User: The target is the Carrier domain-containing protein from Streptomyces, and the binder is a small designed protein.
Target sequence: MTPPQSLDDDAGDIMATQLAQAWHMTFGTPPDESSNFYEAGGQSIDAARMASAAAQSLPQVEDLDAHLMTSLLNEERWADVVRSGREFIAQSPRDPDLGTAG
Starting binder, the first reference: SLGKKELEKAVKEASEFFKKVAEEGKKSGLIQAAKDEIAAEFSKVMDKIIEYKKEGKISEKEEFELQKALLKAKKKYINILEQ

Structure prediction before any mutation:
Amino acid sequence: MTPPQSLDDDAGDIMATQLAQAWHMTFGTPPDESSNFYEAGGQSIDAARMASAAAQSLPQVEDLDAHLMTSLLNEERWADVVRSGREFIAQSPRDPDLGTAG
Amino acid sequence: SLGKKELEKAVKEASEFFKKVAEEGKKSGLIQAAKDEIAAEFSKVMDKIIEYKKEGKISEKEEFELQKALLKAKKKYINILEQ
């Protein structure tokens, strides 16, 4: 029997998975902990597109796309981008009804 | 700061440009061309924000708020072009 995972842990896992998939689609290789956005060939529009794609799975986390875009552009390592994204999600207010419309 | 004020003006002008391009794209049916123009202007202004941060003209917090405003404007008008 597994203890229930917090909603923040689930959202962080979804964010990291989706952003890694966007990275792989953009650059042709998966990121590793030391991957740098600019060294991989990223430009500002790539960061916006990747961040928006990842944030689509978490519409309840306000401004997640802006945060991920800024983090891709400013953090030196992928690990830091992911950690920063998880921290943002954990600290963000959100509307729990937004993700369940339907 | 003077750097922040310059970039706020640039973001506002970019938003007005996105609006004009989106309206013209909807009317003409040239949707992808409009999206490409918006992407090019977005990149130009985003690069300026990043440069100002590197030059110490704006703080990290100011950079984030400007980048967020620019992204919000881009998304608004891209959404209009798509639906």
């Amino acid at each position: 029997m597994t203890p229930p995972q917090s909603l923040d842990d689930d959202a962080g896992d979804i964010m990291a998975t989706q952003l890694a998939q966007a990275w792989h689609m953009t650059f042709g290789t998966p990121p590793d902990e030391s991957s740098n956005f600019y060294e991989a060939g990223g430009q500002s529009i790539d960061a916006a597109r990747m961040a928006s794609a990842a944030a689509q799975s978490l519409p309840q986390v306000e401004d997640l796309d802006a945060h991920l875009m800024t983090s891709l552009l400013n953090e030196e390592r992928w690990a830091d981008v992911v950690r920063s994204g998880r921290e943002f999600i954990a600290q963000s207010p959100r509307d729990p009804d937004l993700g369940t419309a339907g | 700061s003077l750097g922040k004020k310059e970039l706020e003006k640039a973001v506002k002008e970019a938003s007005e440009f996105f609006k004009k391009v989106a309206e013209e794209g909807k009317k003409s049916g040239l949707i992808q061309a409009a999206k490409d123009e918006i992407a090019a202007e977005f990149s130009k202004v985003m690069d300026k924000i990043i440069e100002y941060k590197k030059e110490g003209k704006i703080s990290e917090k100011e950079e984030f708020e400007l980048q967020k405003a620019l992204l919000k404007a881009k998304k608004k008008y891209i959404n209009i072009l798509e639906q």
Structures and binding effects alike are computed here, not measured: likely, but unverified, predictions from a structural model. With respect to the target, does the Met46Ala variant of the binder bind more tightly than the reference?

Model: Yes, it is predicted to bind more tightly. Met46, in the binder's helix 2, rests against target Ser44, Met69 and Leu73, while Ala46 only grazes Ser44. In exchange, the binder's Phe42 and Gln67 both reach target Met69, though Gln67 gives up its hydrogen bond to target Thr70. The smaller side chain may leave room for those neighbours. Ala46 is carried forward into the reference.

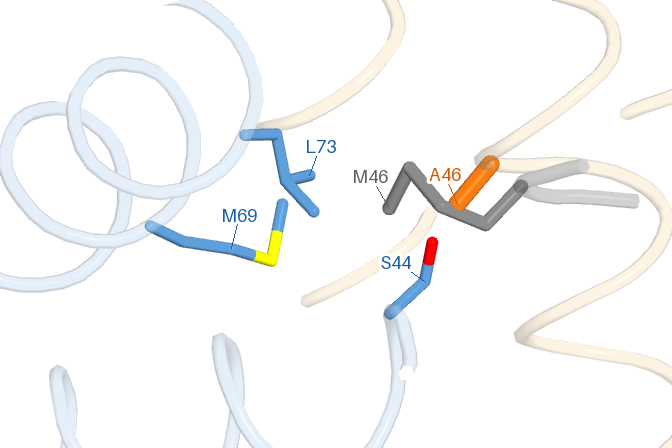
Met46Ala, with the old side chain in gray, the new one in orange, and target residues Ser44, Met69 and Leu73 in blue. Here and below, any dashes link polar atoms that lie close in one sampled model; the text goes by what most predictions agree on, which may be fewer bonds.

User: Is binding to the target preserved in the Glu63Asn + Lys74Arg variant?

Model: Preserved and improved, by the model's prediction. Both residues are in the binder's helix 3. Glu63 hydrogen-bonds to target Asn74; Asn63 merely brushes Thr70 and Asn74. Lys74 lies against target Ile45, and Arg74 does too, although its positive charge comes close to that of target Arg49. Elsewhere, Gln67 gains contact with target Thr70 and Phe42 loses Ser44. These contacts don't clearly explain the gain, and the swaps can't be credited separately. The reference now carries Asn63 and Arg74.

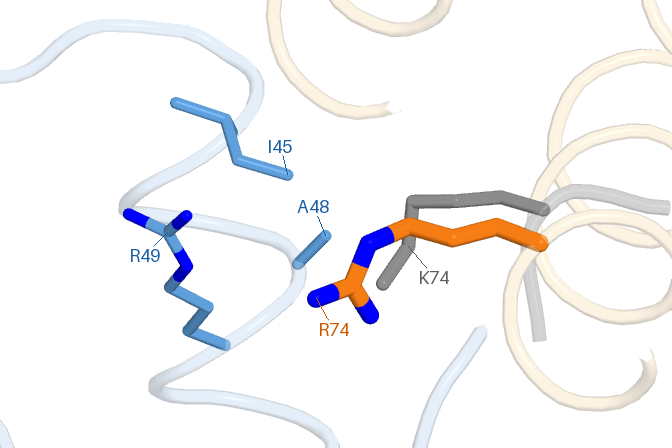
The Lys74Arg swap, shown with target residues Ile45, Ala48 and Arg49.

User: Give a verdict on Lys68Gln + Arg74Pro: tighter, looser, or same binding?

Model: Looser, by a large predicted margin. In the reference, Lys68 in helix 3 sits against target Asp63 and Ala66 and forms a salt bridge with Asp63, while Arg74 touches Ile45. The model can't place the variant with confidence, so its new contacts can't be read. Glutamine has no charge to pair with Asp63, and proline fits poorly inside a helix; either could plausibly be to blame. The reference keeps Lys68 and Arg74.

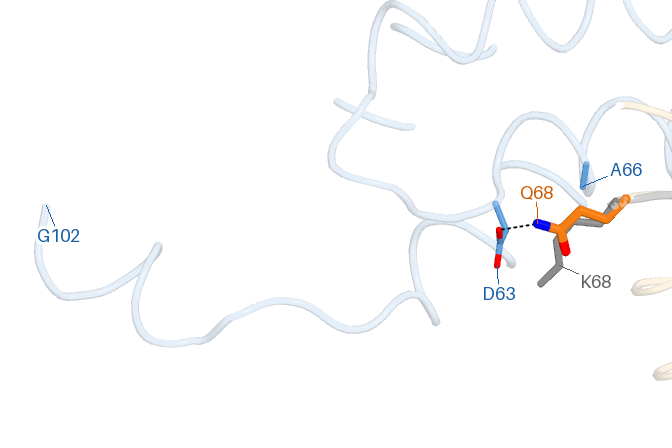
The Lys68Gln swap, shown with target residues Asp63, Ala66 and Gly102.

User: Is Ala39Ser + Leu71Thr a gain-of-affinity pair?

Model: No, it is predicted to reduce affinity greatly. Ala39, in helix 2, touches target Ile45. Leu71, in helix 3, has broader contact, with target Ala48, Asp65, Ala66 and Met69. With both swapped, the model finds no placement it trusts. Each swap puts a hydroxyl where a nonpolar side chain was, which probably suits these largely nonpolar contacts less well, but the pair doesn't show which one matters. Neither is kept.

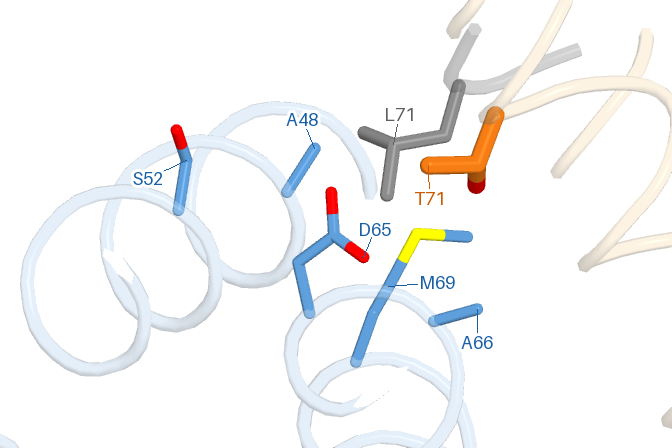
The Leu71Thr swap, shown with target residues Ala48, Ser52, Asp65, Ala66 and Met69.

User: Is binding to the target preserved, improved, or reduced following Asn63Ser + Glu65Asp?

Model: Reduced, according to the prediction, though not drastically. Asn63 just brushes target Thr70 and Asn74, and Ser63 has no lasting contact with the target at all. Position 65, also in helix 3, has none before or after. The shorter serine may simply fall short of the target, but the contribution of Glu65Asp isn't isolated. The reference stays with Asn63 and Glu65.

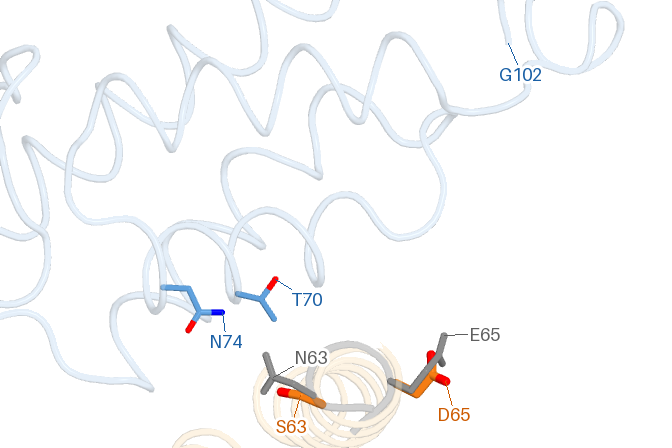
Asn63Ser and Glu65Asp, shown with target residues Thr70, Asn74 and Gly102.

User: With respect to the target, does the Phe64Trp + Gln67Tyr variant bind more tightly than the reference?

Model: No; predicted binding is far weaker. Phe64, in helix 3, lies against target Ala66 and His67. Trp64 keeps Ala66, loses His67, and adds Asp63 and Thr70. Tyr67 keeps Gln67's contacts with target Met69 and Thr70 and adds Leu73. The contact list therefore looks fuller, and doesn't explain the loss. Both new side chains are larger, so crowding is possible, but that is a guess. Phe64 and Gln67 remain.

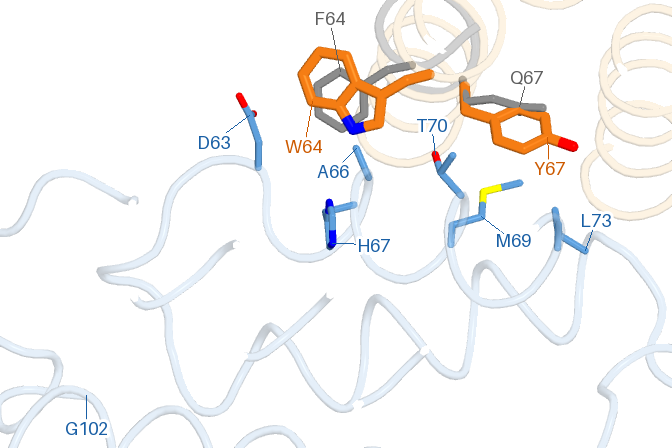
Phe64Trp and Gln67Tyr, shown with target residues Asp63, Ala66, His67, Met69, Thr70, Leu73 and Gly102.

User: Is binding to the target preserved in the Ala39Gly + Leu71Pro variant?

Model: No, it's sharply reduced in the prediction. The reference has Ala39 against target Ile45, and Leu71 against Ala48, Asp65, Ala66 and Met69. For the variant, the model offers no dependable placement. Pro71 is the likelier culprit, since proline disrupts helices and also replaces a larger nonpolar side chain, but Gly39 can't be cleared. The reference is unchanged.

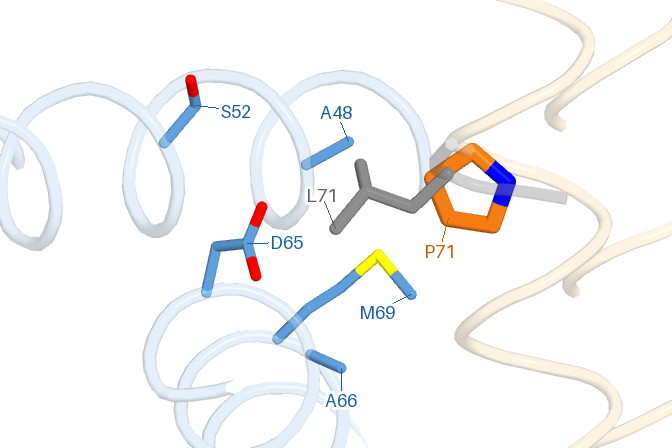
The Leu71Pro swap, shown with target residues Ala48, Ser52, Asp65, Ala66 and Met69.

User: Give a verdict on Phe42Tyr + Phe64Tyr: tighter, looser, or same binding?

Model: Looser, and predicted to be much so. Phe42, in helix 2, sits against target Ile45, Ala48 and Met69; Tyr42 loses Met69. At position 64, tyrosine keeps Ala66 but trades His67 for Thr70. The binder's Lys72 gains a salt bridge with target Asp63, while Ser43 loses its hydrogen bond to the backbone of Ile45. The rings remain, so the added polar hydroxyls may be what fits badly, at one position or both. Both phenylalanines stay.

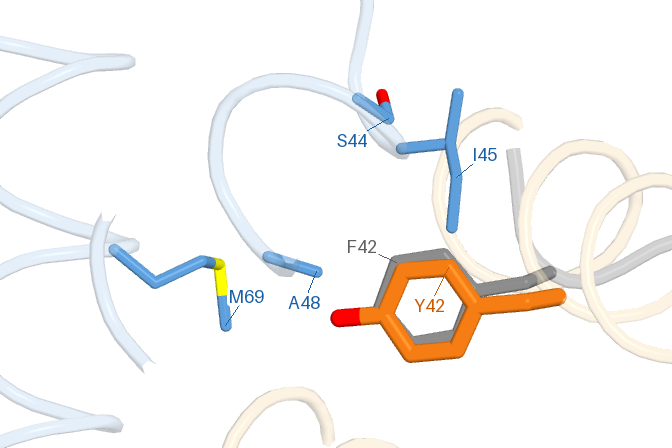
The Phe42Tyr swap, shown with target residues Ser44, Ile45, Ala48 and Met69.

User: Is Phe64Met + Lys68Ser a gain-of-affinity pair?

Model: No, it is predicted to cost a great deal of affinity. Met64 holds on to target Ala66 and His67 and adds Thr70. Ser68 hydrogen-bonds to target Asp63, but Lys68's salt bridge with Asp63 and its contact with Ala66 are gone. Gln67 also loses Thr70. Losing the positive charge opposite Asp63 is a plausible cause, though the two swaps aren't separated here. The reference retains Phe64 and Lys68.

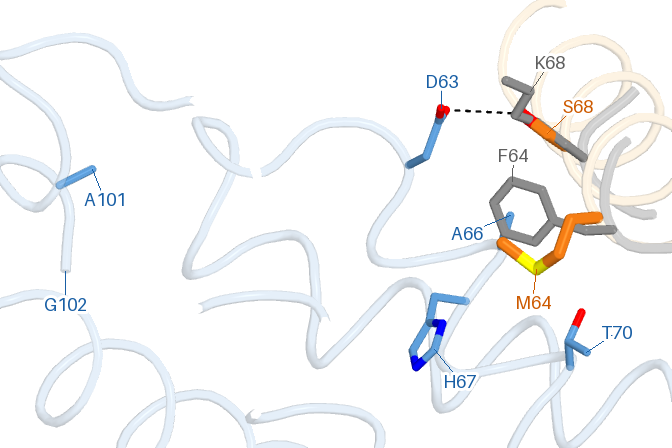
Phe64Met and Lys68Ser, shown with target residues Asp63, Ala66, His67, Thr70, Ala101 and Gly102.

User: Is binding to the target preserved, improved, or reduced following Ser43Asn?

Model: Improved, the model predicts. Ser43, in helix 2, hydrogen-bonds through its side chain to the backbone of target Ile45. Asn43 does the same to the backbone of both Ser44 and Ile45, and also rests against Ile45. Phe42 regains contact with target Ser44. Asparagine's larger, uncharged polar side chain probably lets it engage more of this stretch. As a single swap, Ser43Asn gets the credit, and Asn43 joins the reference.

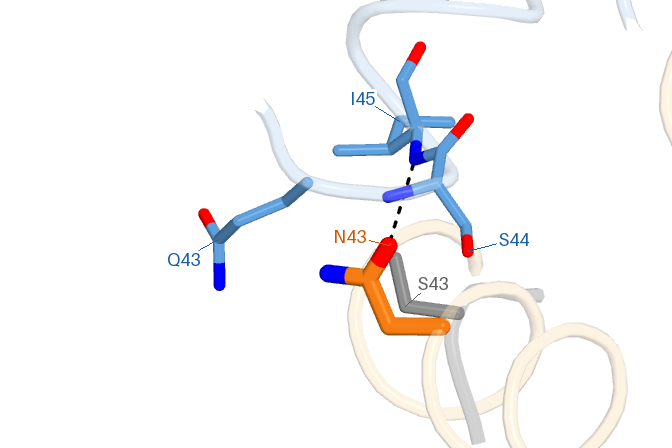
Ser43Asn, shown with target residues Gln43, Ser44 and Ile45.

User: With respect to the target, does the Ile50Arg + Phe64Asn variant bind more tightly than the reference?

Model: No; binding is predicted to be far weaker. Ile50, in helix 2, touches target Leu73. Arg50 leaves Leu73 and instead hydrogen-bonds to, and lies against, target Tyr38. Phe64, which now contacts Ala66, His67 and Thr70, gives way to an asparagine that only skims Thr70 and Asn74. Two nonpolar side chains become polar ones, and the new contacts with Tyr38 evidently don't compensate. Which swap costs more is unresolved, and neither is adopted.

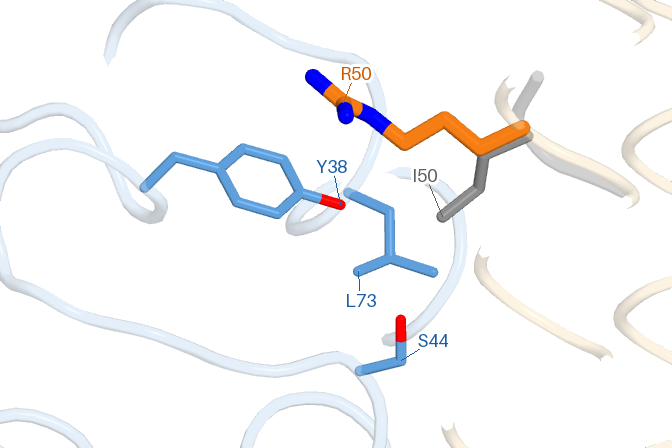
The Ile50Arg swap, shown with target residues Tyr38, Ser44 and Leu73.

User: Is binding to the target preserved in the Phe64Leu + Lys68Tyr variant?

Model: No, the prediction has it heavily reduced. Leu64 keeps target Ala66 and His67 but loses Thr70. Tyr68 keeps Ala66 but loses Asp63, salt bridge included. As with Lys68Gln and Lys68Ser, the positive charge facing Asp63 disappears, which may well matter most. Still, all of those swaps came with a partner, so the evidence is suggestive only. The reference stands.

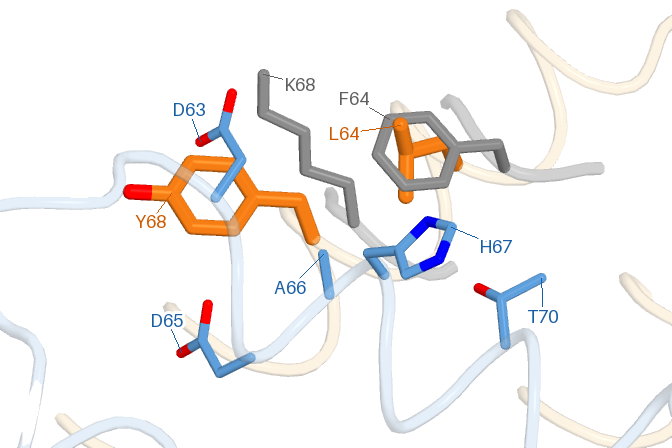
Phe64Leu and Lys68Tyr, shown with target residues Asp63, Asp65, Ala66, His67 and Thr70.

User: Give a verdict on Phe42Lys: tighter, looser, or same binding?

Model: Looser, with a large predicted loss. Phe42 reaches target Ser44, Ile45, Ala48 and Met69, a mostly nonpolar set. With Lys42, the model no longer arrives at a trustworthy placement. A charged side chain is probably a poor match for those neighbours. Here the swap is alone, so the loss belongs to position 42. Phe42 stays.

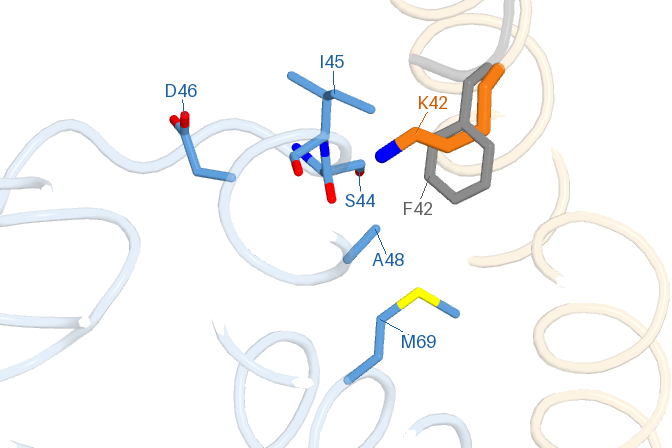
Phe42Lys, with the variant laid onto the earlier design's pose, shown with target residues Ser44, Ile45, Asp46, Ala48 and Met69.

User: Is Leu71Ile a gain-of-affinity substitution?

Model: No, it is predicted to reduce affinity, by a plain but not drastic amount. Ile71 still sits against target Asp65, Ala66 and Met69, but loses Ala48. Gln67 loses Met69 as well. Leucine and isoleucine match in size and polarity, so the difference probably lies in their shape. The reference keeps Leu71.

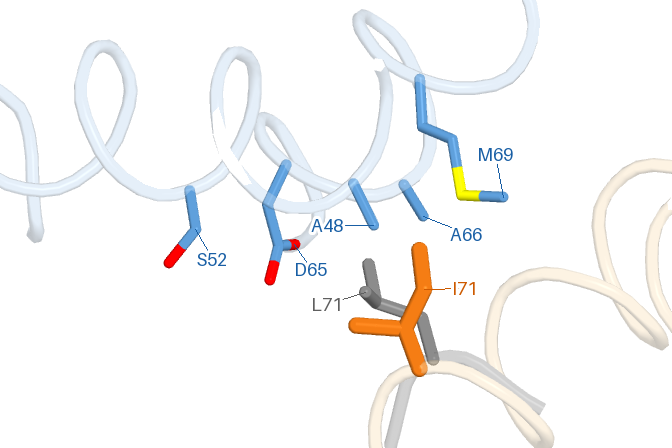
Leu71Ile, shown with target residues Ala48, Ser52, Asp65, Ala66 and Met69.

User: Is binding to the target preserved, improved, or reduced following Arg74Glu?

Model: Preserved: the prediction is about the same. Arg74 rests against target Ile45 with its positive charge near that of Arg49. Glu74 keeps Ile45 and forms a salt bridge with Arg49. That looks like better chemistry, yet no gain appears, and the contacts don't say why. Perhaps charge matters little at this spot. With nothing gained, the reference keeps Arg74.

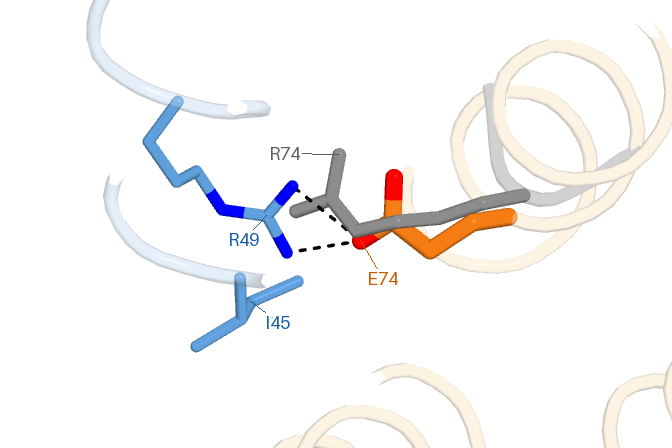
Arg74Glu, shown with target residues Ile45 and Arg49.

User: With respect to the target, does the Ile50Val + Arg74Tyr variant bind more tightly than the reference?

Model: Yes, it is predicted to bind more tightly. Val50 keeps Ile50's contact with target Leu73, and Tyr74 keeps Arg74's contact with Ile45. Asn63 now hydrogen-bonds to target Asn74. Tyr74 also removes the like charge near Arg49, but so did Glu74, without benefit, so that alone is a weak explanation. An uncharged aromatic ring may suit Ile45 better, though Val50 could share the credit. Both swaps enter the reference.

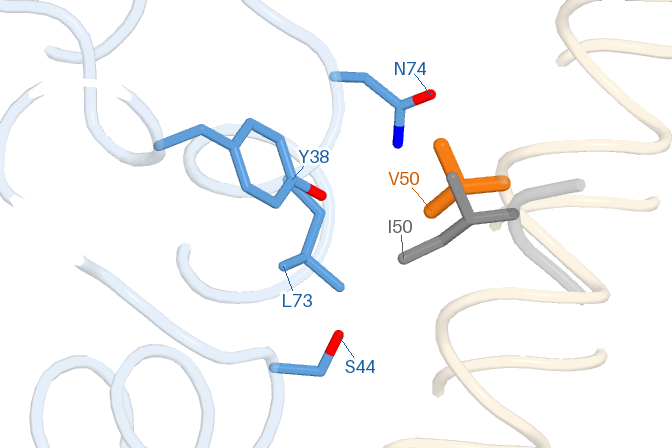
The Ile50Val swap, shown with target residues Tyr38, Ser44, Leu73 and Asn74.

User: Is binding to the target preserved in the Leu71Lys + Tyr74Lys variant?

Model: No, it's predicted to be drastically reduced, with no reliable placement on the target. Leu71 sits against target Ala48, Asp65, Ala66 and Met69, and Tyr74 against Ile45. The starting design already had Lys74 and made contact with Ile45, so suspicion falls on Lys71, which puts a charge in place of a nonpolar side chain. That remains an inference, as the swaps came together. Leu71 and Tyr74 stay.

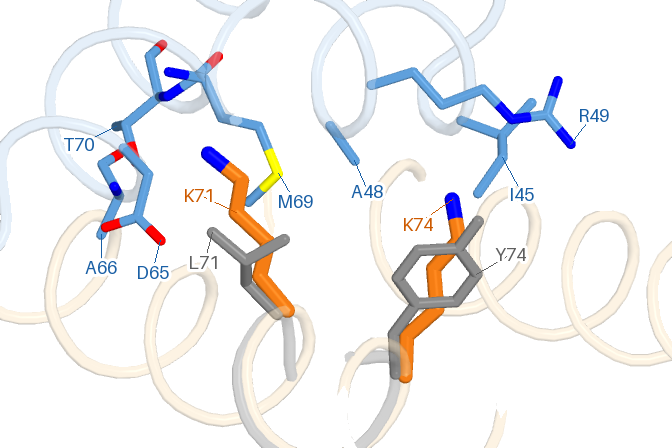
Leu71Lys and Tyr74Lys, with the variant laid onto the earlier design's pose, shown with target residues Ile45, Ala48, Arg49, Asp65, Ala66, Met69 and Thr70.

User: Give a verdict on Asn43Glu: tighter, looser, or same binding?

Model: Looser, by a wide predicted margin. Asn43's hydrogen bonds to the backbone of target Ser44 and Ile45 vanish, and Glu43 has no steady contact. The whole binder shifts: Ala39 loses Ile45, and Phe42 loses both Ser44 and Ile45. Phe64 gains Asp63, and Tyr74 gains contact and a hydrogen bond with Ser44, but these don't make up for it. The negative charge is the likely problem, since neutral serine and asparagine both work here. Asn43 is retained.

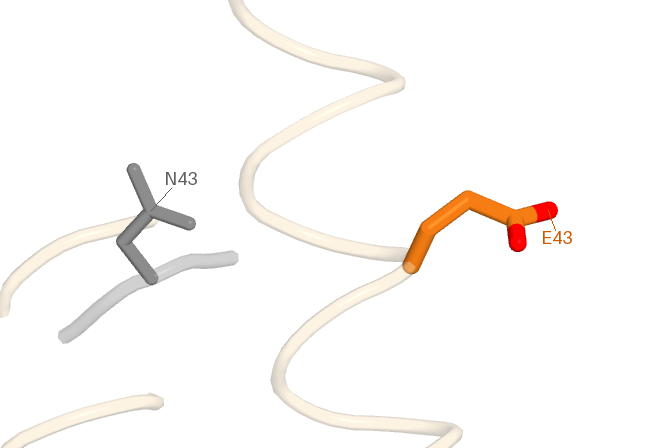
Asn43Glu, with the old binder laid onto the new pose and no target residue close enough to be drawn.

User: Is Phe64Met a gain-of-affinity substitution on its own?

Model: No, affinity is predicted to be essentially unchanged. Met64 touches target Ala66 and His67, just as Phe64 does. Both side chains are sizeable and nonpolar, which may be what counts. This also shifts suspicion for the Phe64Met + Lys68Ser loss towards Lys68Ser, with the caution that the reference has changed since then. Phe64 remains.

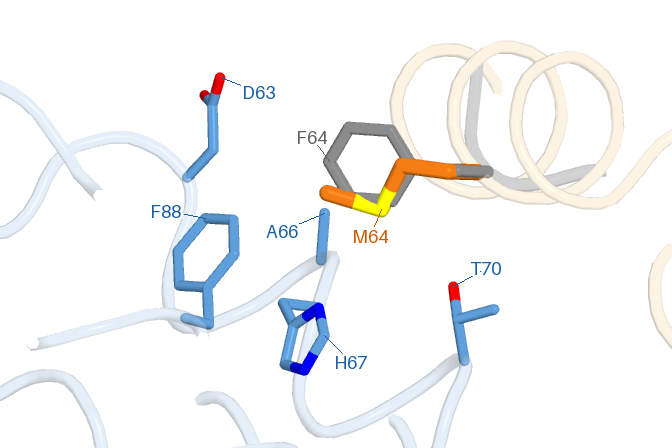
Phe64Met, shown with target residues Asp63, Ala66, His67, Thr70 and Phe88.

User: Which design is the best overall, and how does it differ from the starting one?

Model: It is the reference as it stood after Ile50Val + Arg74Tyr. Relative to the start it carries Ser43Asn, Met46Ala, Ile50Val, Glu63Asn and Lys74Tyr. It is predicted to bind far better than the starting design, with a confidently modelled interface.
Final binder sequence: SLGKKELEKAVKEASEFFKKVAEEGKKSGLIQAAKDEIAAEFNKVADKIVEYKKEGKISEKENFELQKALLKAYKKYINILEQ

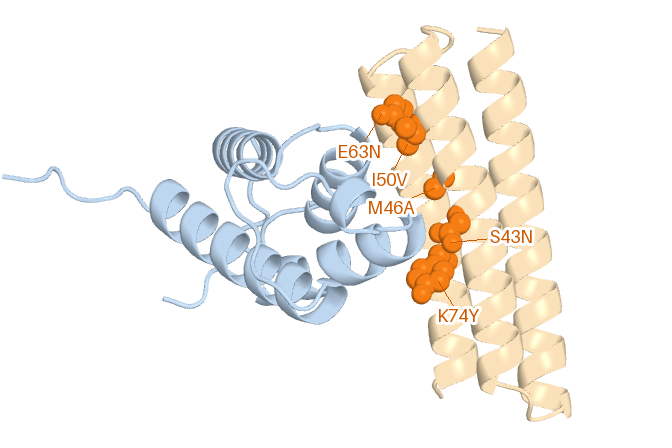
The whole final complex, with the target in pale blue, the binder in pale orange, and the side chains that differ from the start as orange spheres.

User: So what does this target want from a binder?

Model: The predictions favor two helices that place nonpolar side chains against the target's nonpolar patches, with polar and charged groups at specific spots around them.

In helix 2, position 42 wants phenylalanine against Ile45, Ala48 and Met69: lysine alone is heavily penalized, and tyrosine fared badly alongside a second swap. Position 43 wants a small, neutral polar side chain that can hydrogen-bond to the backbone near Ile45; asparagine beats serine, and glutamate should be avoided. Position 46 prefers alanine to methionine. Position 50 accepts isoleucine or valine against Leu73, while arginine is doubtful, having been tried only with Phe64Asn.

In helix 3, position 71 wants leucine specifically. Even isoleucine costs something, and threonine, proline and lysine all appeared in badly weakened pairs. Position 68 favors lysine, whose charge pairs with Asp63; every replacement did badly, but never alone. Position 64 takes phenylalanine or methionine, while tryptophan, tyrosine, leucine and asparagine are unproven, because each had a partner. Position 74 is tolerant: lysine, arginine, glutamate and tyrosine all keep contact with Ile45, and tyrosine is in the best design. Proline there is best avoided. Asparagine at 63 looks preferable to serine, with the same doubt about pairing.

Ala39 against Ile45, Asp47 hydrogen-bonded to Ser44, and Lys75 paired with Asp65 also belong to the final interface. Positions 47 and 75 were never varied, and 39 only alongside Leu71, so their importance is untested. The broader caution is that a longer contact list, or even a new salt bridge, doesn't guarantee tighter predicted binding.